The target is a DUF5615 domain-containing protein from Actinomycetes.

Target sequence: MKLLLDQNLSPTICVHLTEAGIESVHVRQIGLRDAPDEAILDHARREGLVVVSQDSDFTNLLAYQAASKPSLILLRIPDAVTAAEVAAVLIGNLSAMATLLEDGAIASLTQDRIRVRRLPLR

Starting minibinder: QEIYDILFAKDGKPPIILRYDEEAERKGKKEIDLTVEVGGKEFKMTVKSMKYYKKIENALLENIGSIPNIETAEKVIEKV

Here is the predicted structure of the unmutated complex.
């Protein structure tokens, strides 16, 4: 599983993920920093990436497309949380949701739980 | 559509996975067939409403640091 981090997330999260053995890339590293959300989803779908974002607009696009992929990790945590803390949440919980994310899902992460819905959305 | 609520313990204990199909709620019965999984073991129960489900979820979250296995999770739920 490889994560694609959206432009609103710190690239420093990728450094922490790499240290934990989790593959990731930031949109800035692959020339997508200014891409519209639809282009980001198209890229992730083609490359088998899981999108990580704070932006619920990705959920709306996946629903509109009736898409089964890509999977989305939606971070719903406070802005005061550091890049290291965001990475720690992902590192500590990715194995619990990995199979669901590989099958096609949206996972909404808060500090105390993950809620997962399978794709496609109704 | 299947819903998974995954509750995290921070101290190396396995997560508690709650899953149910929200379609039963839309049929107006409001009963929920809930599966509870901890550490690869599971049990099933019927929950009489989403309100009762929320009470179960909260009780598990409040005790998450003290639930090492499915048997303890079941005991916590029985007190709800």
């Amino acid at each position: 599983m490889k994560l694609l981090l959206d432009q609103n997330l710190s690239p420093t999260i990728c450094v922490h993920l790499t240290e934990a053995g989790i593959e990731s890339v930031h949109v800035r590293q692959i020339g997508l920093r200014d891409a519209p959300d639809e282009a980001i989803l198209d890229h992730a779908r083609r490359e088998g990436l899981v999108v990580v974002s704070q932006d619920s607009d990705f959920t709306n696009l996946l629903a509109y497309q009736a898409a089964s992929k890509p999977s989305l990790i939606l971070l719903r945590i406070p802005d005061a949380v550091t890049a290291a803390e965001v990475a720690a949440v992902l590192i500590g919980n990715l194995s619990a949701m990995a199979t669901l994310l590989e099958d096609g899902a949206i996972a909404s992460l808060t500090q105390d739980r993950i809620r997962v819905r399978r794709l496609p959305l109704r | 559509q299947e819903i998974y609520d995954i509750l995290f313990a921070k101290d190396g204990k396995p997560p508690i996975i709650l899953r149910y199909d929200e379609e039963a709620e839309r049929k107006g019965k409001k009963e929920i067939d809930l599966t509870v999984e901890v550490g690869g073991k599971e049990f099933k129960m019927t929950v009489k409403s989403m309100k009762y489900y929320k009470k179960i979820e909260n009780a598990l979250l409040e005790n998450i640091g003290s639930i090492p296995n499915i048997e303890t999770a079941e005991k916590v739920i029985e007190k709800v």

All structures and effects described here are computed predictions, and none has been confirmed by experiment.

With Q1E, I6L, E22W and E57D, the binder is predicted to grip the target less well than the starting design, which stays the parent sequence. In the parent, the binder's Gln1 hydrogen bonds to the backbone of target Arg118, Ile6 pairs backbone to backbone with target Ile114, and Glu22 and Glu57 form salt bridges with target Arg117 and Arg113, respectively. The mutant has no reliable placement on the target, so I can't say which loss matters.

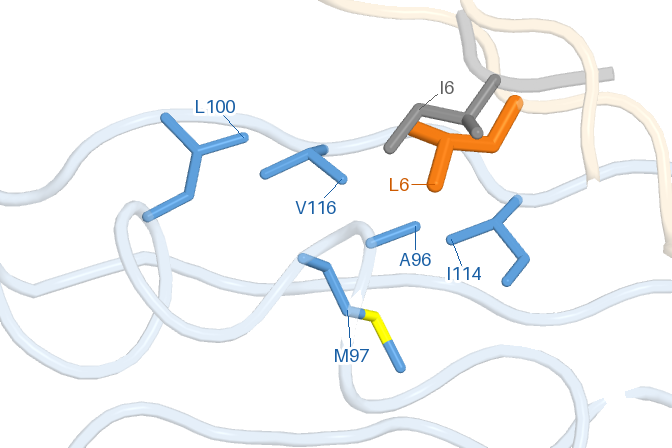
I6L near target Ala96, Leu100 and Ile114, with the old side chain in gray, the new one in orange and target residues in blue. Each close-up shows one of several predicted models, with close polar atoms joined by dashes; some don't hold up in repeat predictions, and the text doesn't count them.

Try E2R with D5F, and predicted binding holds steady. The binder gives up salt bridges from Glu2 to target Arg118 and from Asp5 to target Arg115. However, Phe5 lies against Arg115, and the binder's Phe8 picks up target Val89 and Gln111, so new packing may offset the lost charge pairs. The parent is kept.

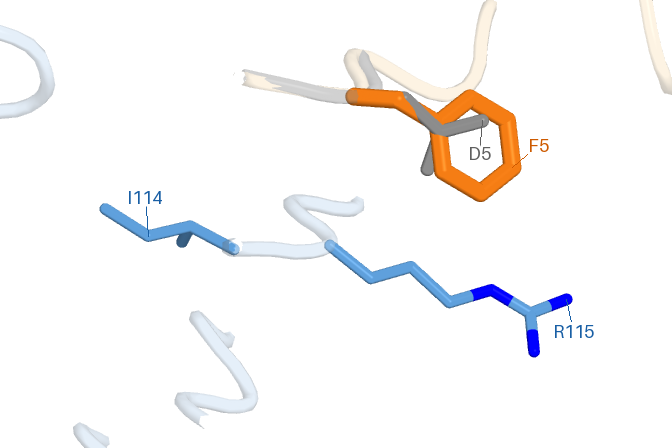
D5F beside target Ile114 and Arg115.

Carrying Q1V, D5M, I6L and L7D, the modelled complex appears far less stable than the parent's. No dependable pose emerges. Most of these mutations sit in the binder's first strand, where Asp5 meets target Arg115, Ile6 pairs with target Ile114 and Leu7 rests on target Arg113. Changing them together plausibly disrupts the pairing of binder and target strands.

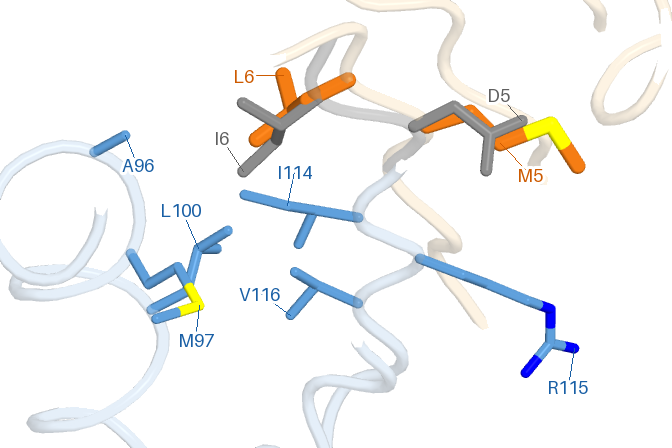
I6L and D5M with target Ala96, Leu100, Ile114 and Arg115.

E57K alone gives what is likely a poorer binder than the parent. Glu57, on the binder's second helix, packs against target Arg113 and forms a salt bridge with it. Lysine puts a positive charge beside that arginine, and repulsion is the natural explanation. The binder's Gln1 and Leu7 also lose their contacts.

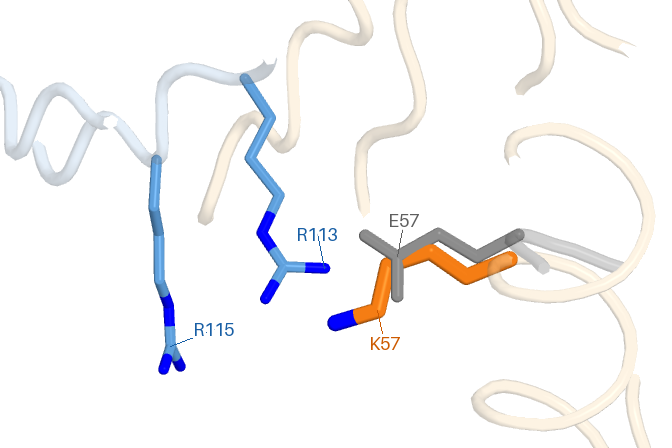
E57K near target Arg113 and Arg115.

Upon E57A, the complex is predicted to form about as readily, and the parent stays. Alanine makes no lasting contact, but the binder's Asp5 takes up a salt bridge with target Arg113, while Ile6 and Leu61 gain packing on target Ile114 and Asp112. This suggests that the bridge from position 57 is replaceable, and that lysine's charge adds a penalty of its own.

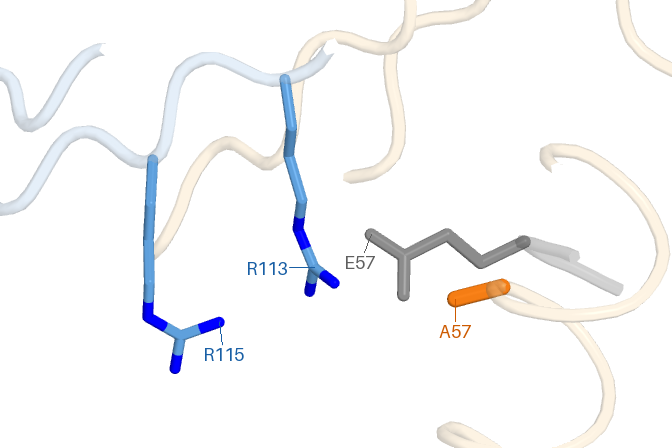
E57A near target Arg113 and Arg115.

With F8I and E57D, the binder is expected to grip the target better, and this design becomes the parent sequence. Ile8, in the loop after the first strand, keeps phenylalanine's contacts with target Asn93, Arg113 and Ile114, and adds packing and a backbone hydrogen bond with target Asp112. Asp57 keeps the bridge to Arg113. The smaller, branched residue may let the strand pairing run further, though neither mutation is tested alone.

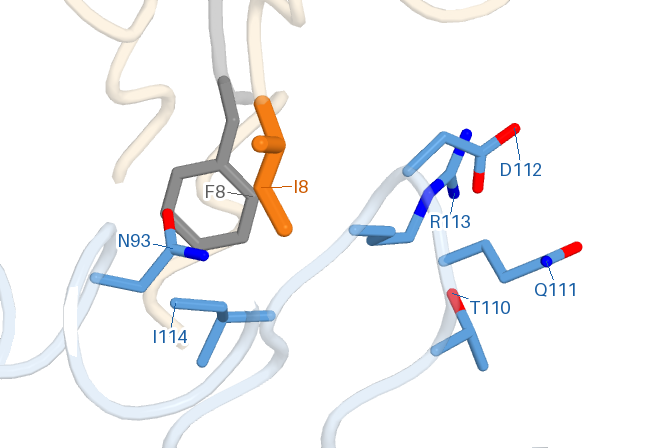
F8I among target Asn93, Asp112, Arg113 and Ile114.

Try I3V, L7V, I8M and E23L on that parent, and computed binding drops. In the binder, Val3 loses isoleucine's packing on target Arg115 and Arg117, Val7 no longer rests on target Arg113, and Leu23 cannot keep glutamate's salt bridge with target Arg122. Met8 reaches further, to target Val89 and Leu109, but apparently not enough to make up the difference.

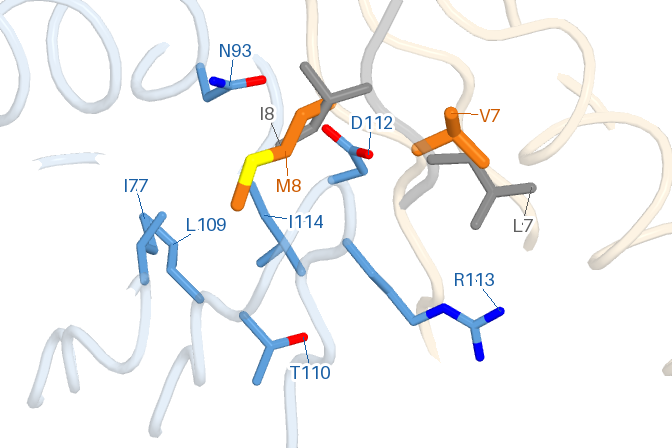
I8M and L7V with target Asn93, Leu109, Asp112, Arg113 and Ile114.

Carrying A9M and D57Y, the predicted complex appears less stable than the parent's. Binder position 9 has no lasting contact with either side chain. Tyr57 trades the salt bridge with target Arg113 for packing and a hydrogen bond. Losing an acid here could be costly, but an indirect effect of Met9 is also possible.

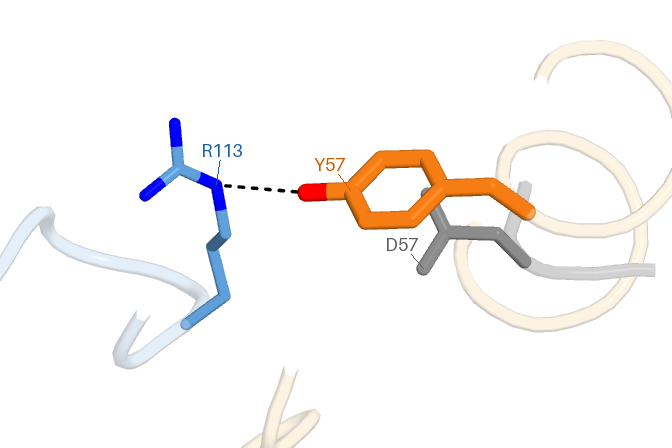
D57Y beside target Arg113.

D5L, L7P, V47F and D57R together likely make a much poorer binder than the parent. Leu5 still lies against target Arg115 but has no salt bridge, Arg57 loses hold of target Arg113, and Pro7 only grazes the target. Proline lacks a backbone NH and suits strands badly, which may compound the replacement of both acids. Binder position 47 stays out of the interface.

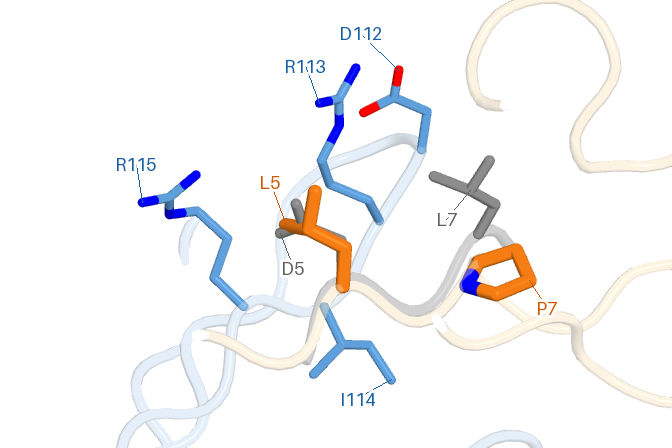
D5L and L7P along target Asp112, Arg113, Ile114 and Arg115.

Upon E2M with D57Y, the complex is expected to form less readily. Met2 gives up the salt bridge to target Arg118, while Tyr57 packs on target Arg113 and hydrogen bonds to the backbone of target Asp112. The binder's Leu7 packing and Ile8 backbone bond also disappear. Again tyrosine comes with another mutation, so its own effect is unclear.

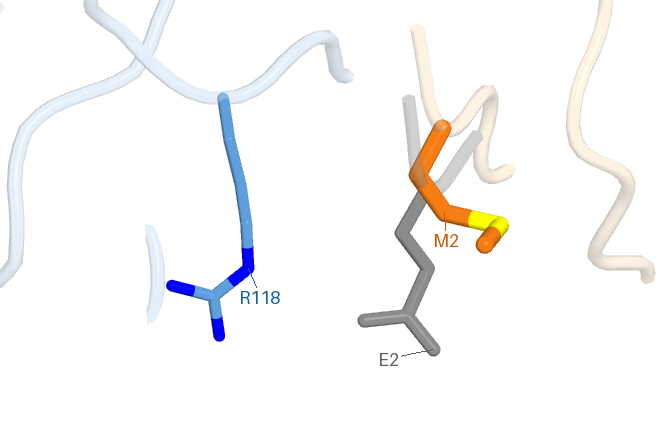
E2M near target Arg118.

With I8R and Y20F, the binder's predicted grip is about the same, and the parent is retained. Arg8 preserves isoleucine's contacts and adds hydrogen bonds to target Asn93 and the backbone of target Thr110 and Gln111. Binder position 20 only brushes target Arg115 either way. The extra bonds may simply repay the cost of taking a charged group out of water.

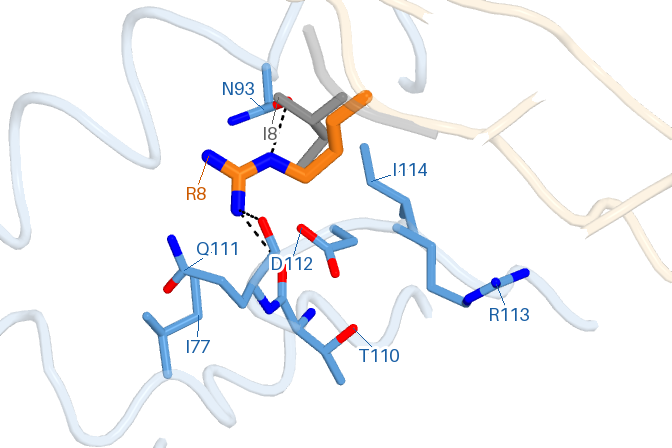
I8R with target Asn93, Thr110, Gln111 and Asp112.

Try D5F with I16V, and modelled binding falls. Phe5 keeps aspartate's packing on target Arg115 without its salt bridge, and binder position 16 makes no lasting contact before or after. D5F was tolerated earlier alongside E2R, so either its cost depends on the surrounding sequence or Val16 acts indirectly.

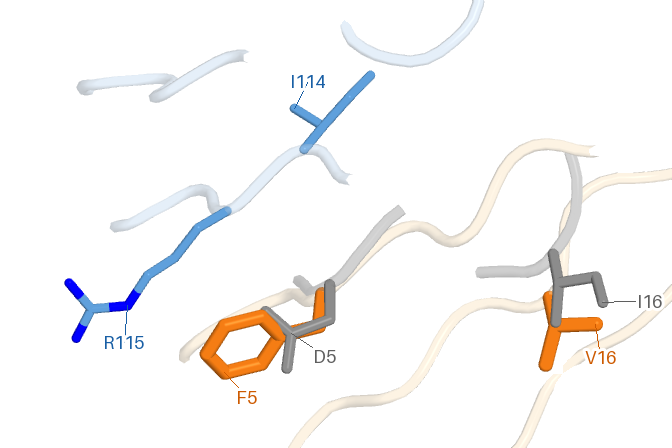
D5F beside target Ile114 and Arg115.

Carrying K54E, D57E, N58R and S66E, the computed complex appears more stable than the parent's, and all four mutations go forward in the new parent sequence. Glu57 packs on target Arg113 and bridges to both Arg113 and Arg115, where aspartate reached only Arg113. Binder positions 54, 58 and 66 make no lasting contact in this model. Still, Lys54 sat near Arg115 in the starting design, so reversing its charge may help too.

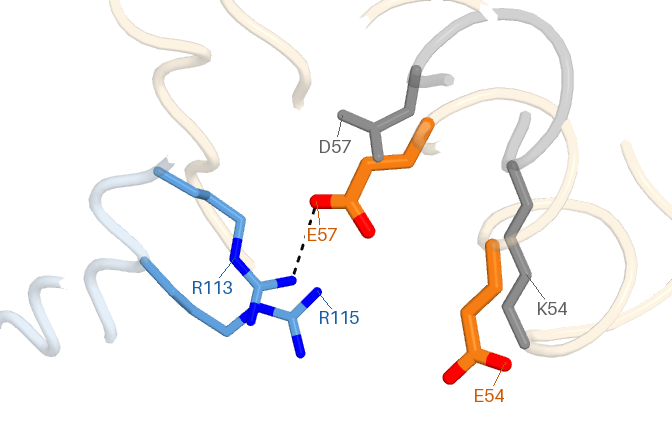
D57E and K54E near target Arg113 and Arg115.

L7M on its own is likely a poorer binder than this parent. Leucine packs on target Arg113, whereas methionine only skims it and Asp112. Its binder neighbours suffer too: Asp5 and Ile6 lose packing on target Arg115 and Ile114, and Ile8 loses its backbone bond to Asp112. Leucine's shape seems to help seat the whole strand.

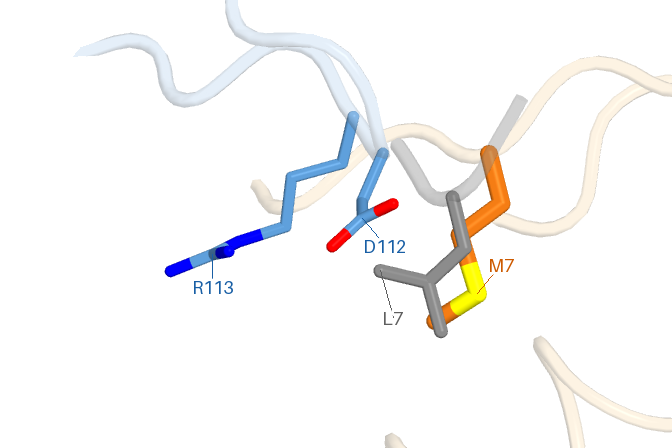
L7M beside target Asp112 and Arg113.

Upon E2S, D5E, I6L and L7F, the complex is predicted to form far less readily. No trustworthy pose remains to compare with the parent, where Asp5 bridges to target Arg115, Ile6 packs on target Ala96 and Ile114, and Leu7 covers target Arg113. Every design containing I6L has lacked a reliable pose. Isoleucine's strand-favoring, beta-branched shape may matter, but that mutation never appears alone.

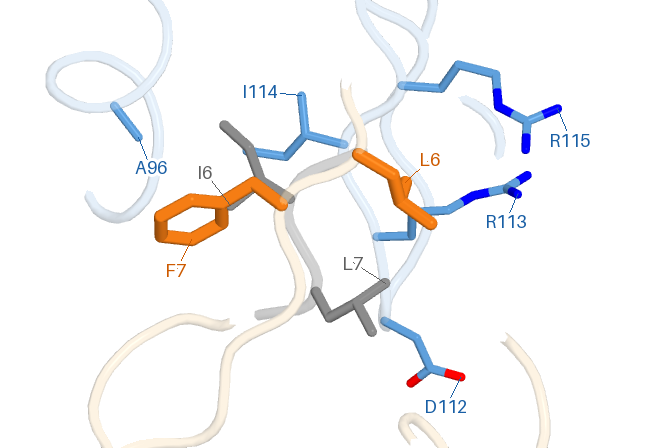
I6L and L7F, overlaid on the parent's pose, with target Ala96, Arg113, Ile114 and Arg115.

With E57Y alone, the binder is predicted to grip the target better, and this becomes the parent sequence. Tyr57 gives up glutamate's salt bridges, keeps the packing on target Arg113 and hydrogen bonds to the backbone of target Asp112. The binder's Asp5 now bridges to Arg113 and Tyr4 engages target Arg118, although Leu7's packing and Ile8's backbone bond are lost. Unlike the earlier tyrosine designs, this one has Glu54, which here pairs with target Arg113 and Arg115. That acid may free position 57 to be aromatic, though the earlier designs differ in other ways too.

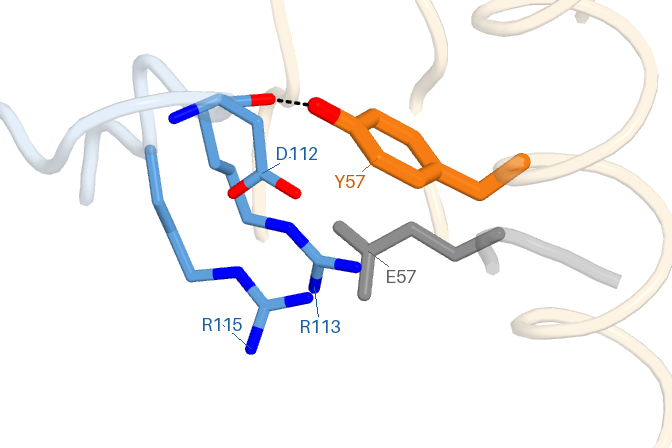
E57Y with target Asp112, Arg113 and Arg115.

Try Y4R with E22F, and predicted binding drops sharply. Arg4 keeps the backbone pairing with target Val116 and the contact with target Leu100, but loses tyrosine's packing and hydrogen bond with target Arg118. Phe22, on the binder's first helix, loses the salt bridge to target Arg117. Adding a positive charge while removing a negative one probably suits this basic surface badly.

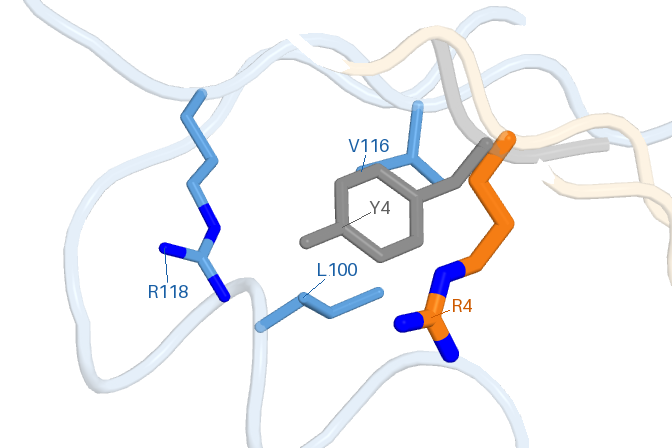
Y4R with target Leu100, Val116 and Arg118.

The best design overall is therefore the one produced by E57Y. It differs from the start by F8I, K54E, E57Y, N58R and S66E, and is predicted to bind far better, with a confidently modelled interface.

Final sequence: QEIYDILIAKDGKPPIILRYDEEAERKGKKEIDLTVEVGGKEFKMTVKSMKYYEKIYRALLENIGEIPNIETAEKVIEKV

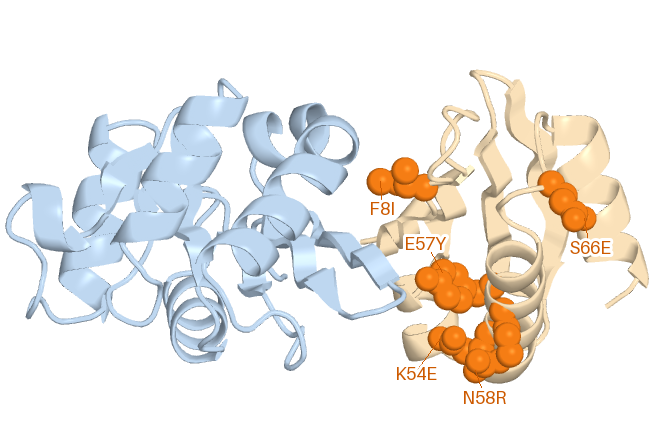
The final complex, with the target in pale blue, the binder in pale orange and side chains that differ from the start as orange spheres.

For this target, the predictions favor a binder strand that pairs with the backbone of target Ile114 and Val116. Along that strand, they favor Ile3 against target Arg115 and Arg117, Tyr4 against target Leu100 and Arg118, an acidic Asp5, and Ile6 against target Ala96 and Ile114. Leu7 is worth keeping even though it no longer packs on the target in the final model, since every design that changes it fares worse. At binder position 8, isoleucine fits by target Asn93, and arginine appears tolerated.

From the binder's helices, the models favor acids facing the target's arginines: Glu22 for Arg117, and Glu54 for Arg113 and Arg115. With those present, tyrosine is preferred at position 57, with Leu61 packing on target Asp112 nearby. They disfavor a positive charge at 57 and, on evidence from combined mutations only, leucine at 6, arginine at 4, an aromatic at 22 and changing several residues of the first strand at once.